# A nanobody against ribosomal protein L7AE

The target is the large-subunit ribosomal protein L7AE from Eubacteriaceae, and the binder is a nanobody of 115 residues.

Target sequence: MLDELKAGIVVVGTRQTVKTVKANEARLVYLAKDADGHITDEVESACKNNNVEIIYVDSMEDLGQACGIERKTAAAALLKE

Starting nanobody: EVQLVESGGGLVQTGDSLRLSCAASGSKLSVQDVAWFRQAPGKQRELVARVMEDGGTFYADFAKVRFTISRDTAKQTVYLQMSSLRPEDTAVYYCAVSSNVRGYWGQGTQVTVSS

Predicted structure:
Amino acid sequence: MLDELKAGIVVVGTRQTVKTVKANEARLVYLAKDADGHITDEVESACKNNNVEIIYVDSMEDLGQACGIERKTAAAALLKE
Amino acid sequence: EVQLVESGGGLVQTGDSLRLSCAASGSKLSVQDVAWFRQAPGKQRELVARVMEDGGTFYADFAKVRFTISRDTAKQTVYLQMSSLRPEDTAVYYCAVSSNVRGYWGQGTQVTVSS
């Protein structure tokens, strides 16, 4: 599941994830299960409206590490190639 | 539109150092996250290091001690300094950026480390 995230270009953060989804440039979205409900709702709504698949990751710490960054991350998008 | 050109690869021996460069044409890199990836024959492409817009860095476990990523804002260039090279570092090295929600890859530069 996360091996594609580690092999491609990723935008990190809720704002950048939503922007990428709305621009139709997201192949997949990753969303941390422990993210704030407001963040979760915003990301899920954008993905549903744009037919983008969401992959849930157990924690923001796990998602940050998978993205190759040293901070907690609520959402990220894998870019289309 | 962004085009990326990697350079600095070559054939070296175990223990050598190389410095890879990633330069953009058509756009500046100063405000974006930049990453180096590598792909050895028959293997999946893997992240090597990332330098973020705010200057923060991240390294894959295999790179933490031996490699350093850096940015020269004035030259709009990102570097990957590789030290103590080993045969398992043999791969095509790519730089990649995202700009305005689009991803861009360079063509890659070959690094070959002989024993």

The site centres on a hydrophobic strand of the target, I9 to V12, and the neighbouring L79. Around them lie A7 and G8, a helical face bearing K19, T20 and A23, the stretch from C67 to R71, and the acidic E25 and E81. Numbering is sequential along each chain, with no antibody scheme applied.

At the start, the nanobody's framework residues F37, R45 and W105 cover the target's A7 to I9. Its CDR2 lies along the target's C67 to E70, while CDR3 reaches I9, K19, T20 and E25.

The structures and all effects on binding are a prediction model's presumably sensible guesses, and none has been measured. Each variant mutates the best nanobody so far, called the reference, and is compared with it.

## 1. S98→I

With S98→I in CDR3, the modelled interaction is essentially unchanged. Serine only grazes the target's I9, V11 and L79, whereas isoleucine rests against I9 and V11. CDR2 also gains contacts, including a salt bridge from D54 to the target's R71. The closer hydrophobic fit brings no net benefit, so the starting design remains the reference.

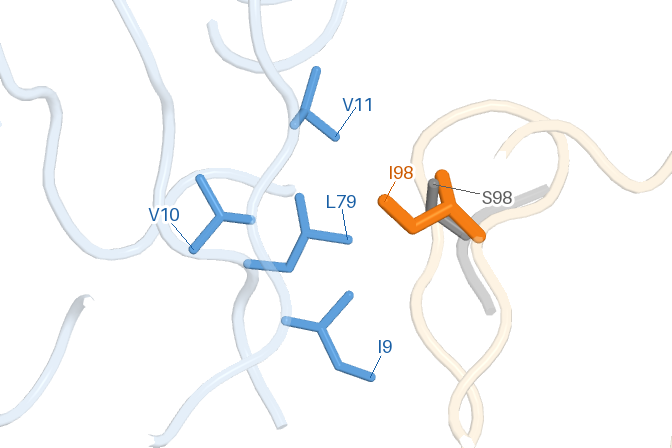
S98→I beside the target's I9, V11 and L79, with the old side chain gray, the new one orange and target residues blue. These views use one predicted model apiece and draw its polar contacts as dashes; a bond that most other predictions lack is treated as absent in the text.

## 2. A96→M/Y104→I

The CDR3 pair A96→M/Y104→I makes the modelled interaction far weaker, and no reliable binding pose emerges. In the reference, A96 sits against the target's I9 and Y104 brushes it. Methionine may overfill an alanine-sized space, or the loop may need the tyrosine ring. Neither mutation is kept.

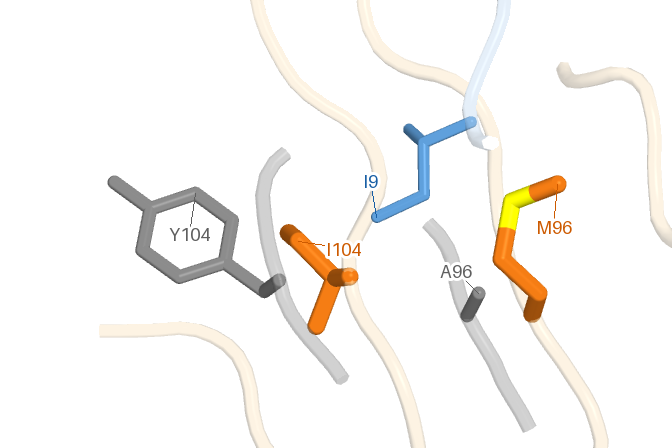
A96→M/Y104→I near the target's I9.

## 3. F58→W/R102→K

The modelled interaction gets stronger with F58→W/R102→K. In CDR2, tryptophan keeps phenylalanine's contacts with the target's G68 and I69 but lets go of E70. In CDR3, lysine still lies against the target's E25, without arginine's salt bridge. A broader ring could suit the exposed backbone at G68, but the contacts don't explain the gain or assign it to either mutation. This becomes the reference.

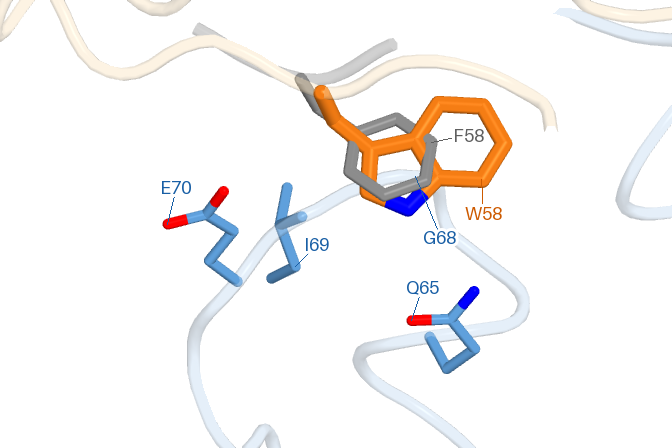
F58→W beside the target's G68, I69 and E70.

## 4. V101→T

V101→T, in CDR3, leaves the modelled interaction about level. Threonine has nearly the shape of valine and meets the same target residues, K19 and T20. This fairly polar surface seems equally content with a methyl or a hydroxyl, and the reference keeps valine.

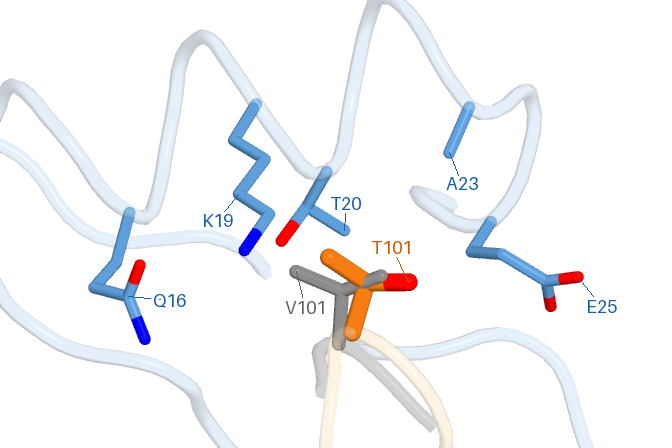
V101→T beside the target's K19 and T20.

## 5. R50→E/D54→Y

After R50→E/D54→Y in CDR2, the modelled interaction is much weaker and the nanobody's placement becomes uncertain. In the reference, R50 hydrogen-bonds to the target's backbone at C67 and G68, and D54 pairs with the target's R71. Glutamate cannot donate to backbone carbonyls and tyrosine has no charge to offer R71, so either loss could matter. The pair is dropped.

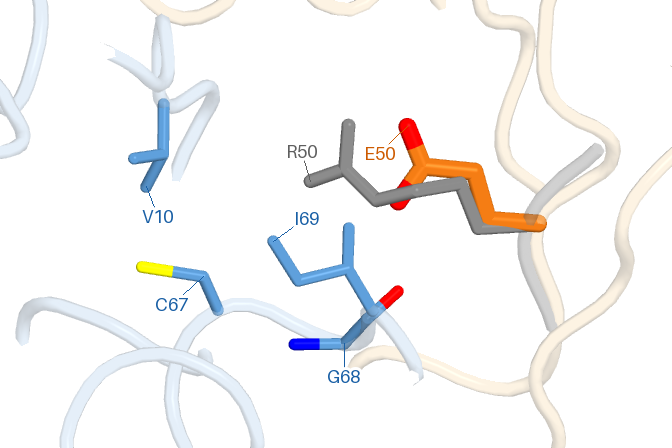
R50→E near the target's V10, C67, G68 and I69, with the variant laid onto the reference's pose.

## 6. D54→R/V97→I/K102→Y/Y104→K

Combining D54→R/V97→I/K102→Y/Y104→K weakens the modelled interaction sharply, leaving no trustworthy pose. Arginine puts a positive charge where D54 pairs with the target's R71, and tyrosine removes one beside the target's E25. The nanobody's V97 and Y104 only skim the target's I9. Both electrostatic changes look unfavorable, but the cause cannot be singled out, and the reference stands.

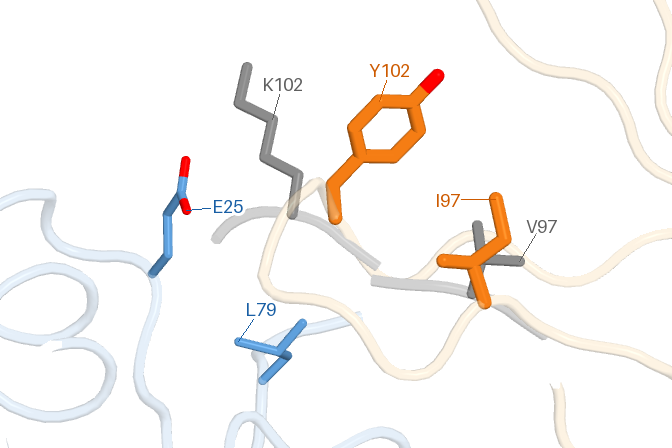
K102→Y and V97→I with the target's E25 and L79.

## 7. D54→W/Y104→G

D54→W/Y104→G gives a far weaker modelled interaction, with no dependable docking. Tryptophan cannot replace aspartate's salt bridge to the target's R71. Glycine gives up little direct contact, just a light touch on the target's I9, but it could make CDR3 floppier. Both are discarded.

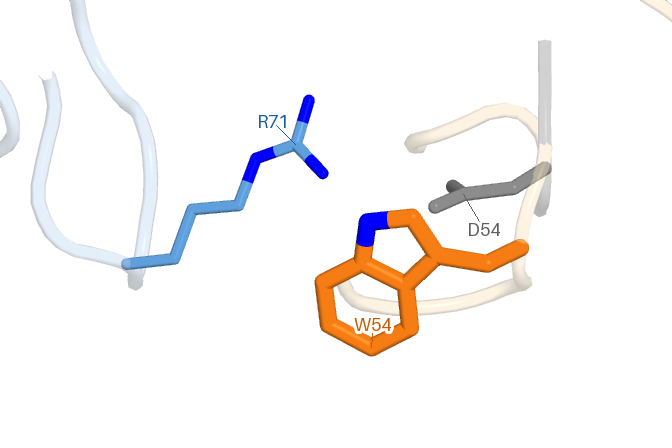
D54→W beside the target's R71.

## 8. T57→K/A96→W

With T57→K/A96→W the modelled interaction gets much weaker, and the complex has no well-defined arrangement. T57, in CDR2, has only marginal contact with the target's E70, while A96 lies directly against the target's I9. As with methionine, crowding at position 96 is plausible, though neither substitution is tested alone. The reference is unchanged.

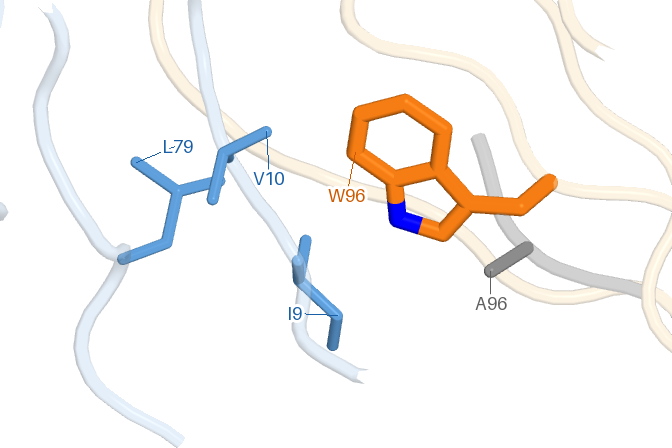
A96→W near the target's I9, V10 and L79.

## 9. S98→T

S98→T strengthens the modelled interaction. Threonine settles against the target's V11, which serine only grazes. Elsewhere, the nanobody's L47 and W58 reach the target's K6, and W58 also meets E70. Since isoleucine brings no gain here, the benefit may come from adding a little bulk while keeping the hydroxyl. T98 is carried forward.

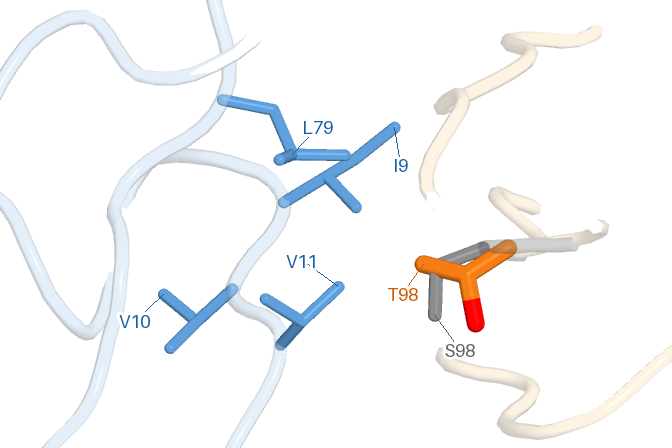
S98→T beside the target's I9, V11 and L79.

## 10. M52→E

The CDR2 mutation M52→E makes the modelled interaction far weaker. Glutamate retains methionine's contact with the target's I69 and adds a salt bridge to R71, but the nanobody's D54 loses its own bridge to that arginine. W58 also leaves the target's K6, and W105 leaves E81. In this background, the neighbouring acids may simply compete for one partner. Methionine stays.

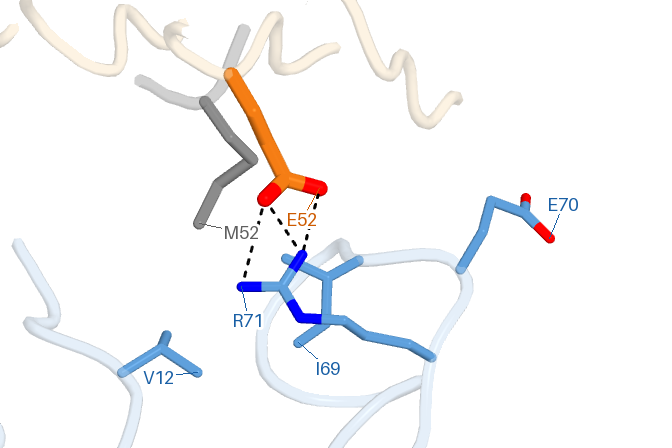
M52→E beside the target's V12, I69 and R71.

## 11. D33→Y/R50→Q/W58→D/V101→N

The modelled interaction gets weaker with D33→Y/R50→Q/W58→D/V101→N. Tyrosine gives CDR1 a new contact with the target's I9, but the other positions give ground. Glutamine keeps the hydrogen bond to the target's C67 and loses G68, aspartate loses tryptophan's reach to K6 and E70, and asparagine sits only loosely near K19. Together these losses probably outweigh the gain, and the set is not kept.

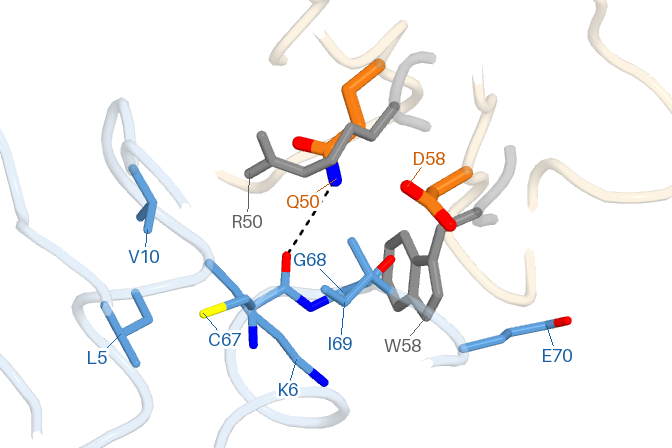
W58→D and R50→Q near the target's K6 and C67 to E70.

## 12. V101→T

Tried again, now alongside T98, V101→T makes no appreciable difference to the modelled interaction. Threonine adds the target's A23 to valine's contacts with K19 and T20. That slightly wider footprint is not enough to displace the reference.

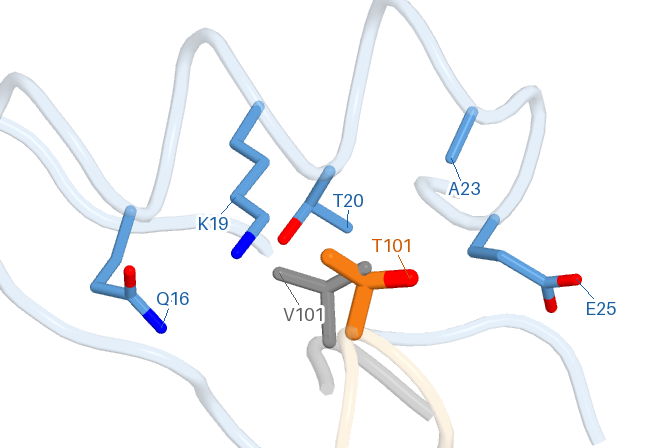
V101→T beside the target's K19, T20 and A23.

## 13. Y104→S

Y104→S alone weakens the modelled interaction greatly. Serine, like tyrosine, makes only glancing contact with the target's I9. The nanobody's S99 gains a backbone hydrogen bond to the target's Q16, and W58 loses E70. These small shifts hardly explain so large an effect, which suggests that the ring supports the shape of CDR3. Tyrosine is retained.

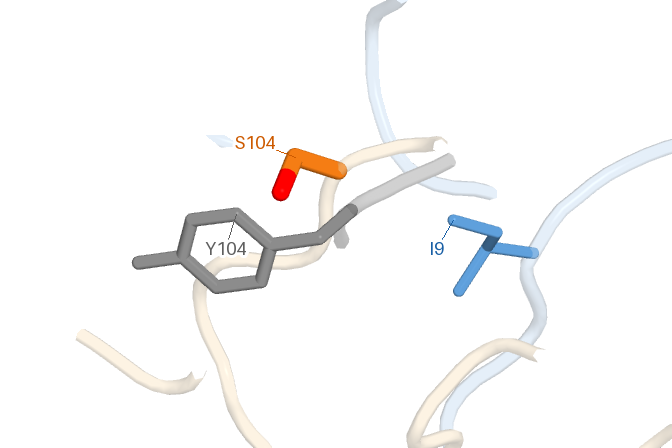
Y104→S near the target's I9.

## 14. K28→D/M52→E/N100→G/V101→T

Together, K28→D/M52→E/N100→G/V101→T make the modelled interaction stronger. Position 28, in CDR1, has no stable target contact before or after. E52 again takes the target's R71 from D54, glycine gives up asparagine's hydrogen bond to the target's K19, and T101 spreads from K19 and T20 to A23 and E25.

Elsewhere, the nanobody's Q44 and R50 gain hydrogen bonds to the target's backbone at D3 and V10 respectively, W58 meets the target's Q65, and L47 releases K6. On their own, M52→E is strongly unfavorable and V101→T neutral, so context matters. Perhaps glycine lets CDR3 settle differently, but no variant isolates it. All four enter the reference.

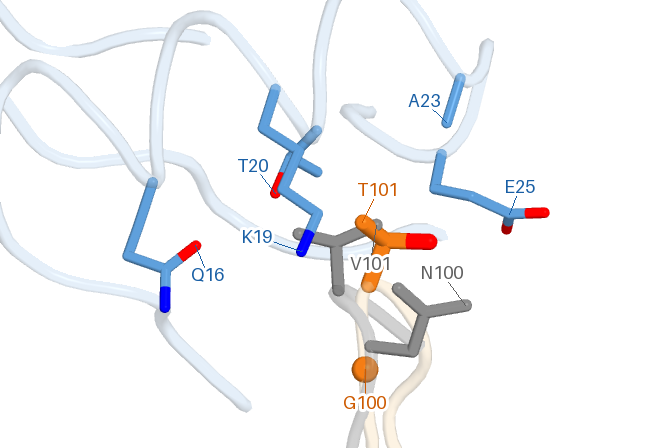
V101→T and N100→G near the target's K19, T20, A23 and E25.

## 15. Y104→N

With Y104→N, the modelled interaction is much weaker. The faint contact with the target's I9 persists, but the hydrogen bonds from Q44 to the target's D3 and from R50 to V10 disappear, and T101 leaves E25. Such scattered losses fit the idea that tyrosine helps seat the whole nanobody, and it stays.

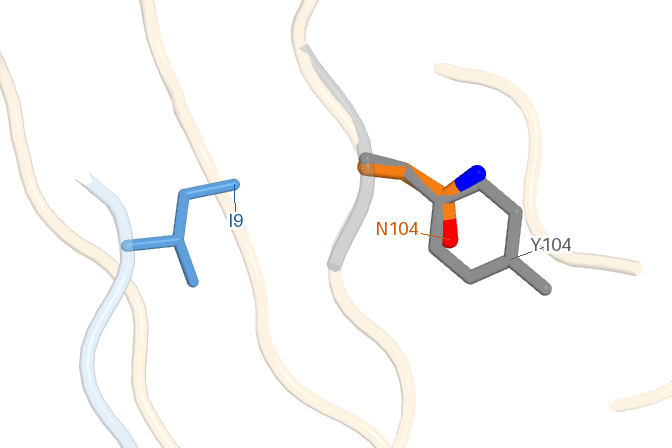
Y104→N near the target's I9.

## 16. V97→M/K102→R

The modelled interaction holds roughly steady with V97→M/K102→R. Methionine, like valine, scarcely reaches the target's I9. Arginine restores the salt bridge to the target's E25, and W58 gains a hydrogen bond to the target's Q65. Either basic residue seems acceptable at position 102, and the reference is not replaced.

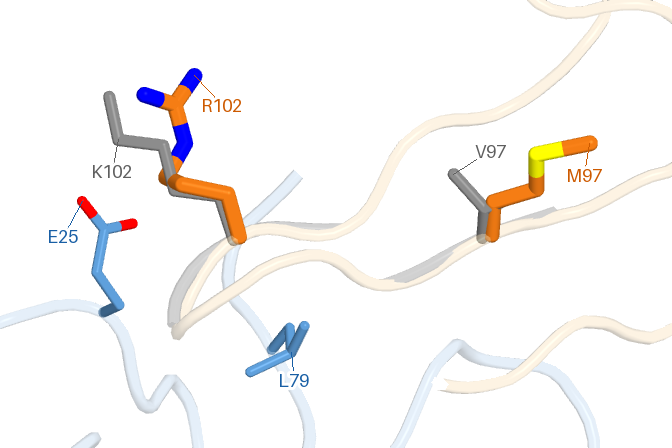
K102→R and V97→M with the target's E25 and L79.

## 17. R50→K/Y104→R

R50→K/Y104→R leaves the modelled interaction far weaker. Lysine keeps the hydrogen bond to the target's C67 but loses arginine's bond to V10 and its contact with G68 and I69, plausibly because an amine spans less than a guanidinium group. Position 104 still just brushes the target's I9. Losing Y104 is already costly alone, so lysine's share is unclear. Neither is adopted.

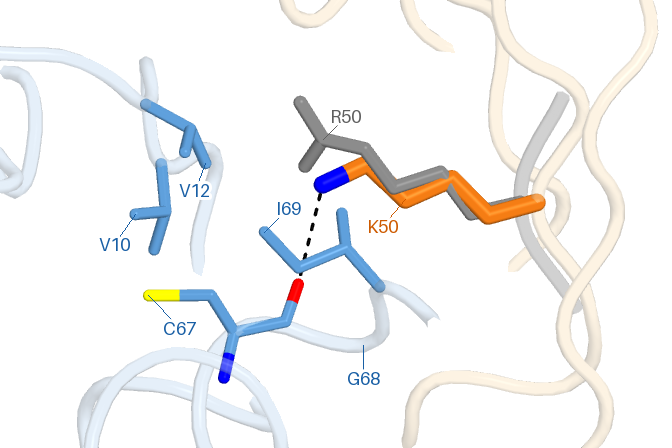
R50→K near the target's V10, C67, G68 and I69.

## 18. V97→M/T101→I

Under V97→M/T101→I, the modelled interaction gets weaker. M97 remains peripheral, while isoleucine holds the target's K19 and T20 but loses threonine's contacts with A23 and E25. The nanobody's K102 also leaves E25, and R50 loses its bond to the target's V10. Since V97→M appears in the neutral variant 16, the larger, greasier I101 is the likelier cause, though it is not isolated. The reference stands.

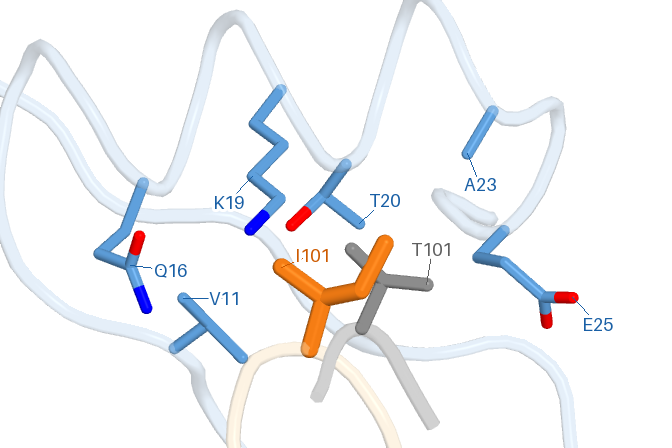
T101→I beside the target's K19, T20, A23 and E25.

## 19. V34→A

V34→A, in CDR1, makes the modelled interaction stronger. Neither side chain has a lasting contact with the target, and elsewhere W58 loses the target's Q65 and T101 loses E25. The contacts don't account for the gain. This position usually faces a nanobody's core, so a smaller residue may let the loops shift. The mutation is kept.

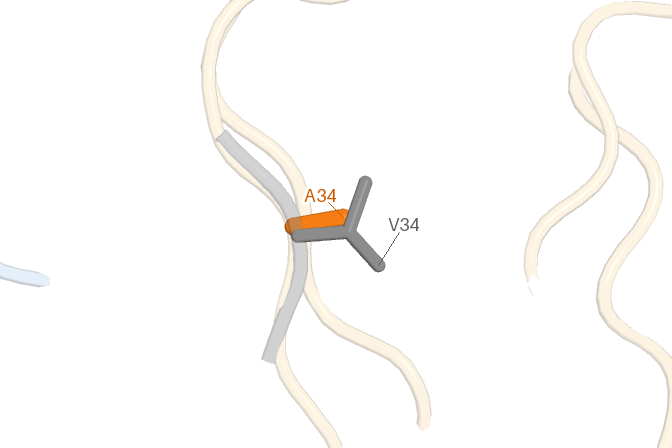
V34→A, with no target residue close enough to be drawn.

## The final design

Variant 19 is the best overall, carrying K28→D/V34→A/M52→E/F58→W/S98→T/N100→G/V101→T/R102→K. Its modelled interaction is far stronger than that of the starting design, and its interface is predicted with confidence.

Final nanobody: EVQLVESGGGLVQTGDSLRLSCAASGSDLSVQDAAWFRQAPGKQRELVARVEEDGGTWYADFAKVRFTISRDTAKQTVYLQMSSLRPEDTAVYYCAVTSGTKGYWGQGTQVTVSS

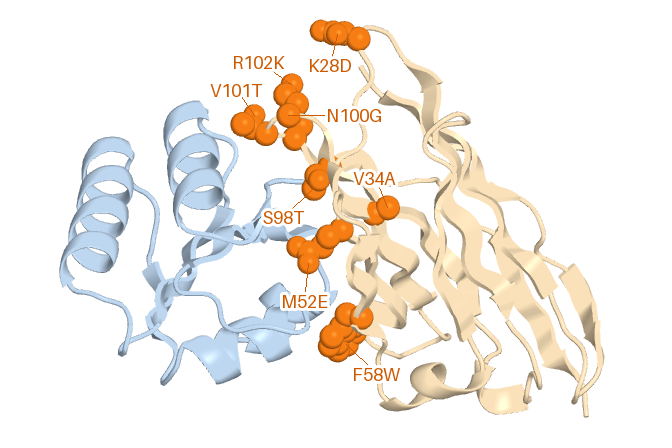
The final complex, with the target pale blue, the nanobody pale orange and side chains that differ from the start as orange spheres.

## What this target wants

The predictions favor hydrophobic cover over the target's A7 to I9, supplied by the nanobody's F37, W105 and small A96. Around it, Q44 and R45 hydrogen-bond to the target's backbone at D3 and A7, and R45 pairs with the target's E81.

In CDR2, the favored designs have arginine at 50 to reach the target's backbone, an aromatic residue at 58 over the target's G68 to E70, and an acid facing the target's R71. Either D54 or E52 can form that bridge, but E52 is favored only with its companion mutations.

In CDR3, the predictions favor threonine at 98, a compact threonine or valine at 101 against the target's K19 and T20, and a basic residue at 102 beside the target's E25. Y104 and A34 are both preferred despite having little or no target contact.

The clearest thing to avoid is replacing Y104. Bulk at 96, isoleucine at 101 and replacing R50 or D54 also look risky, although those appear only in combinations. An added salt bridge or contact is, by itself, a poor guide to stronger predicted binding.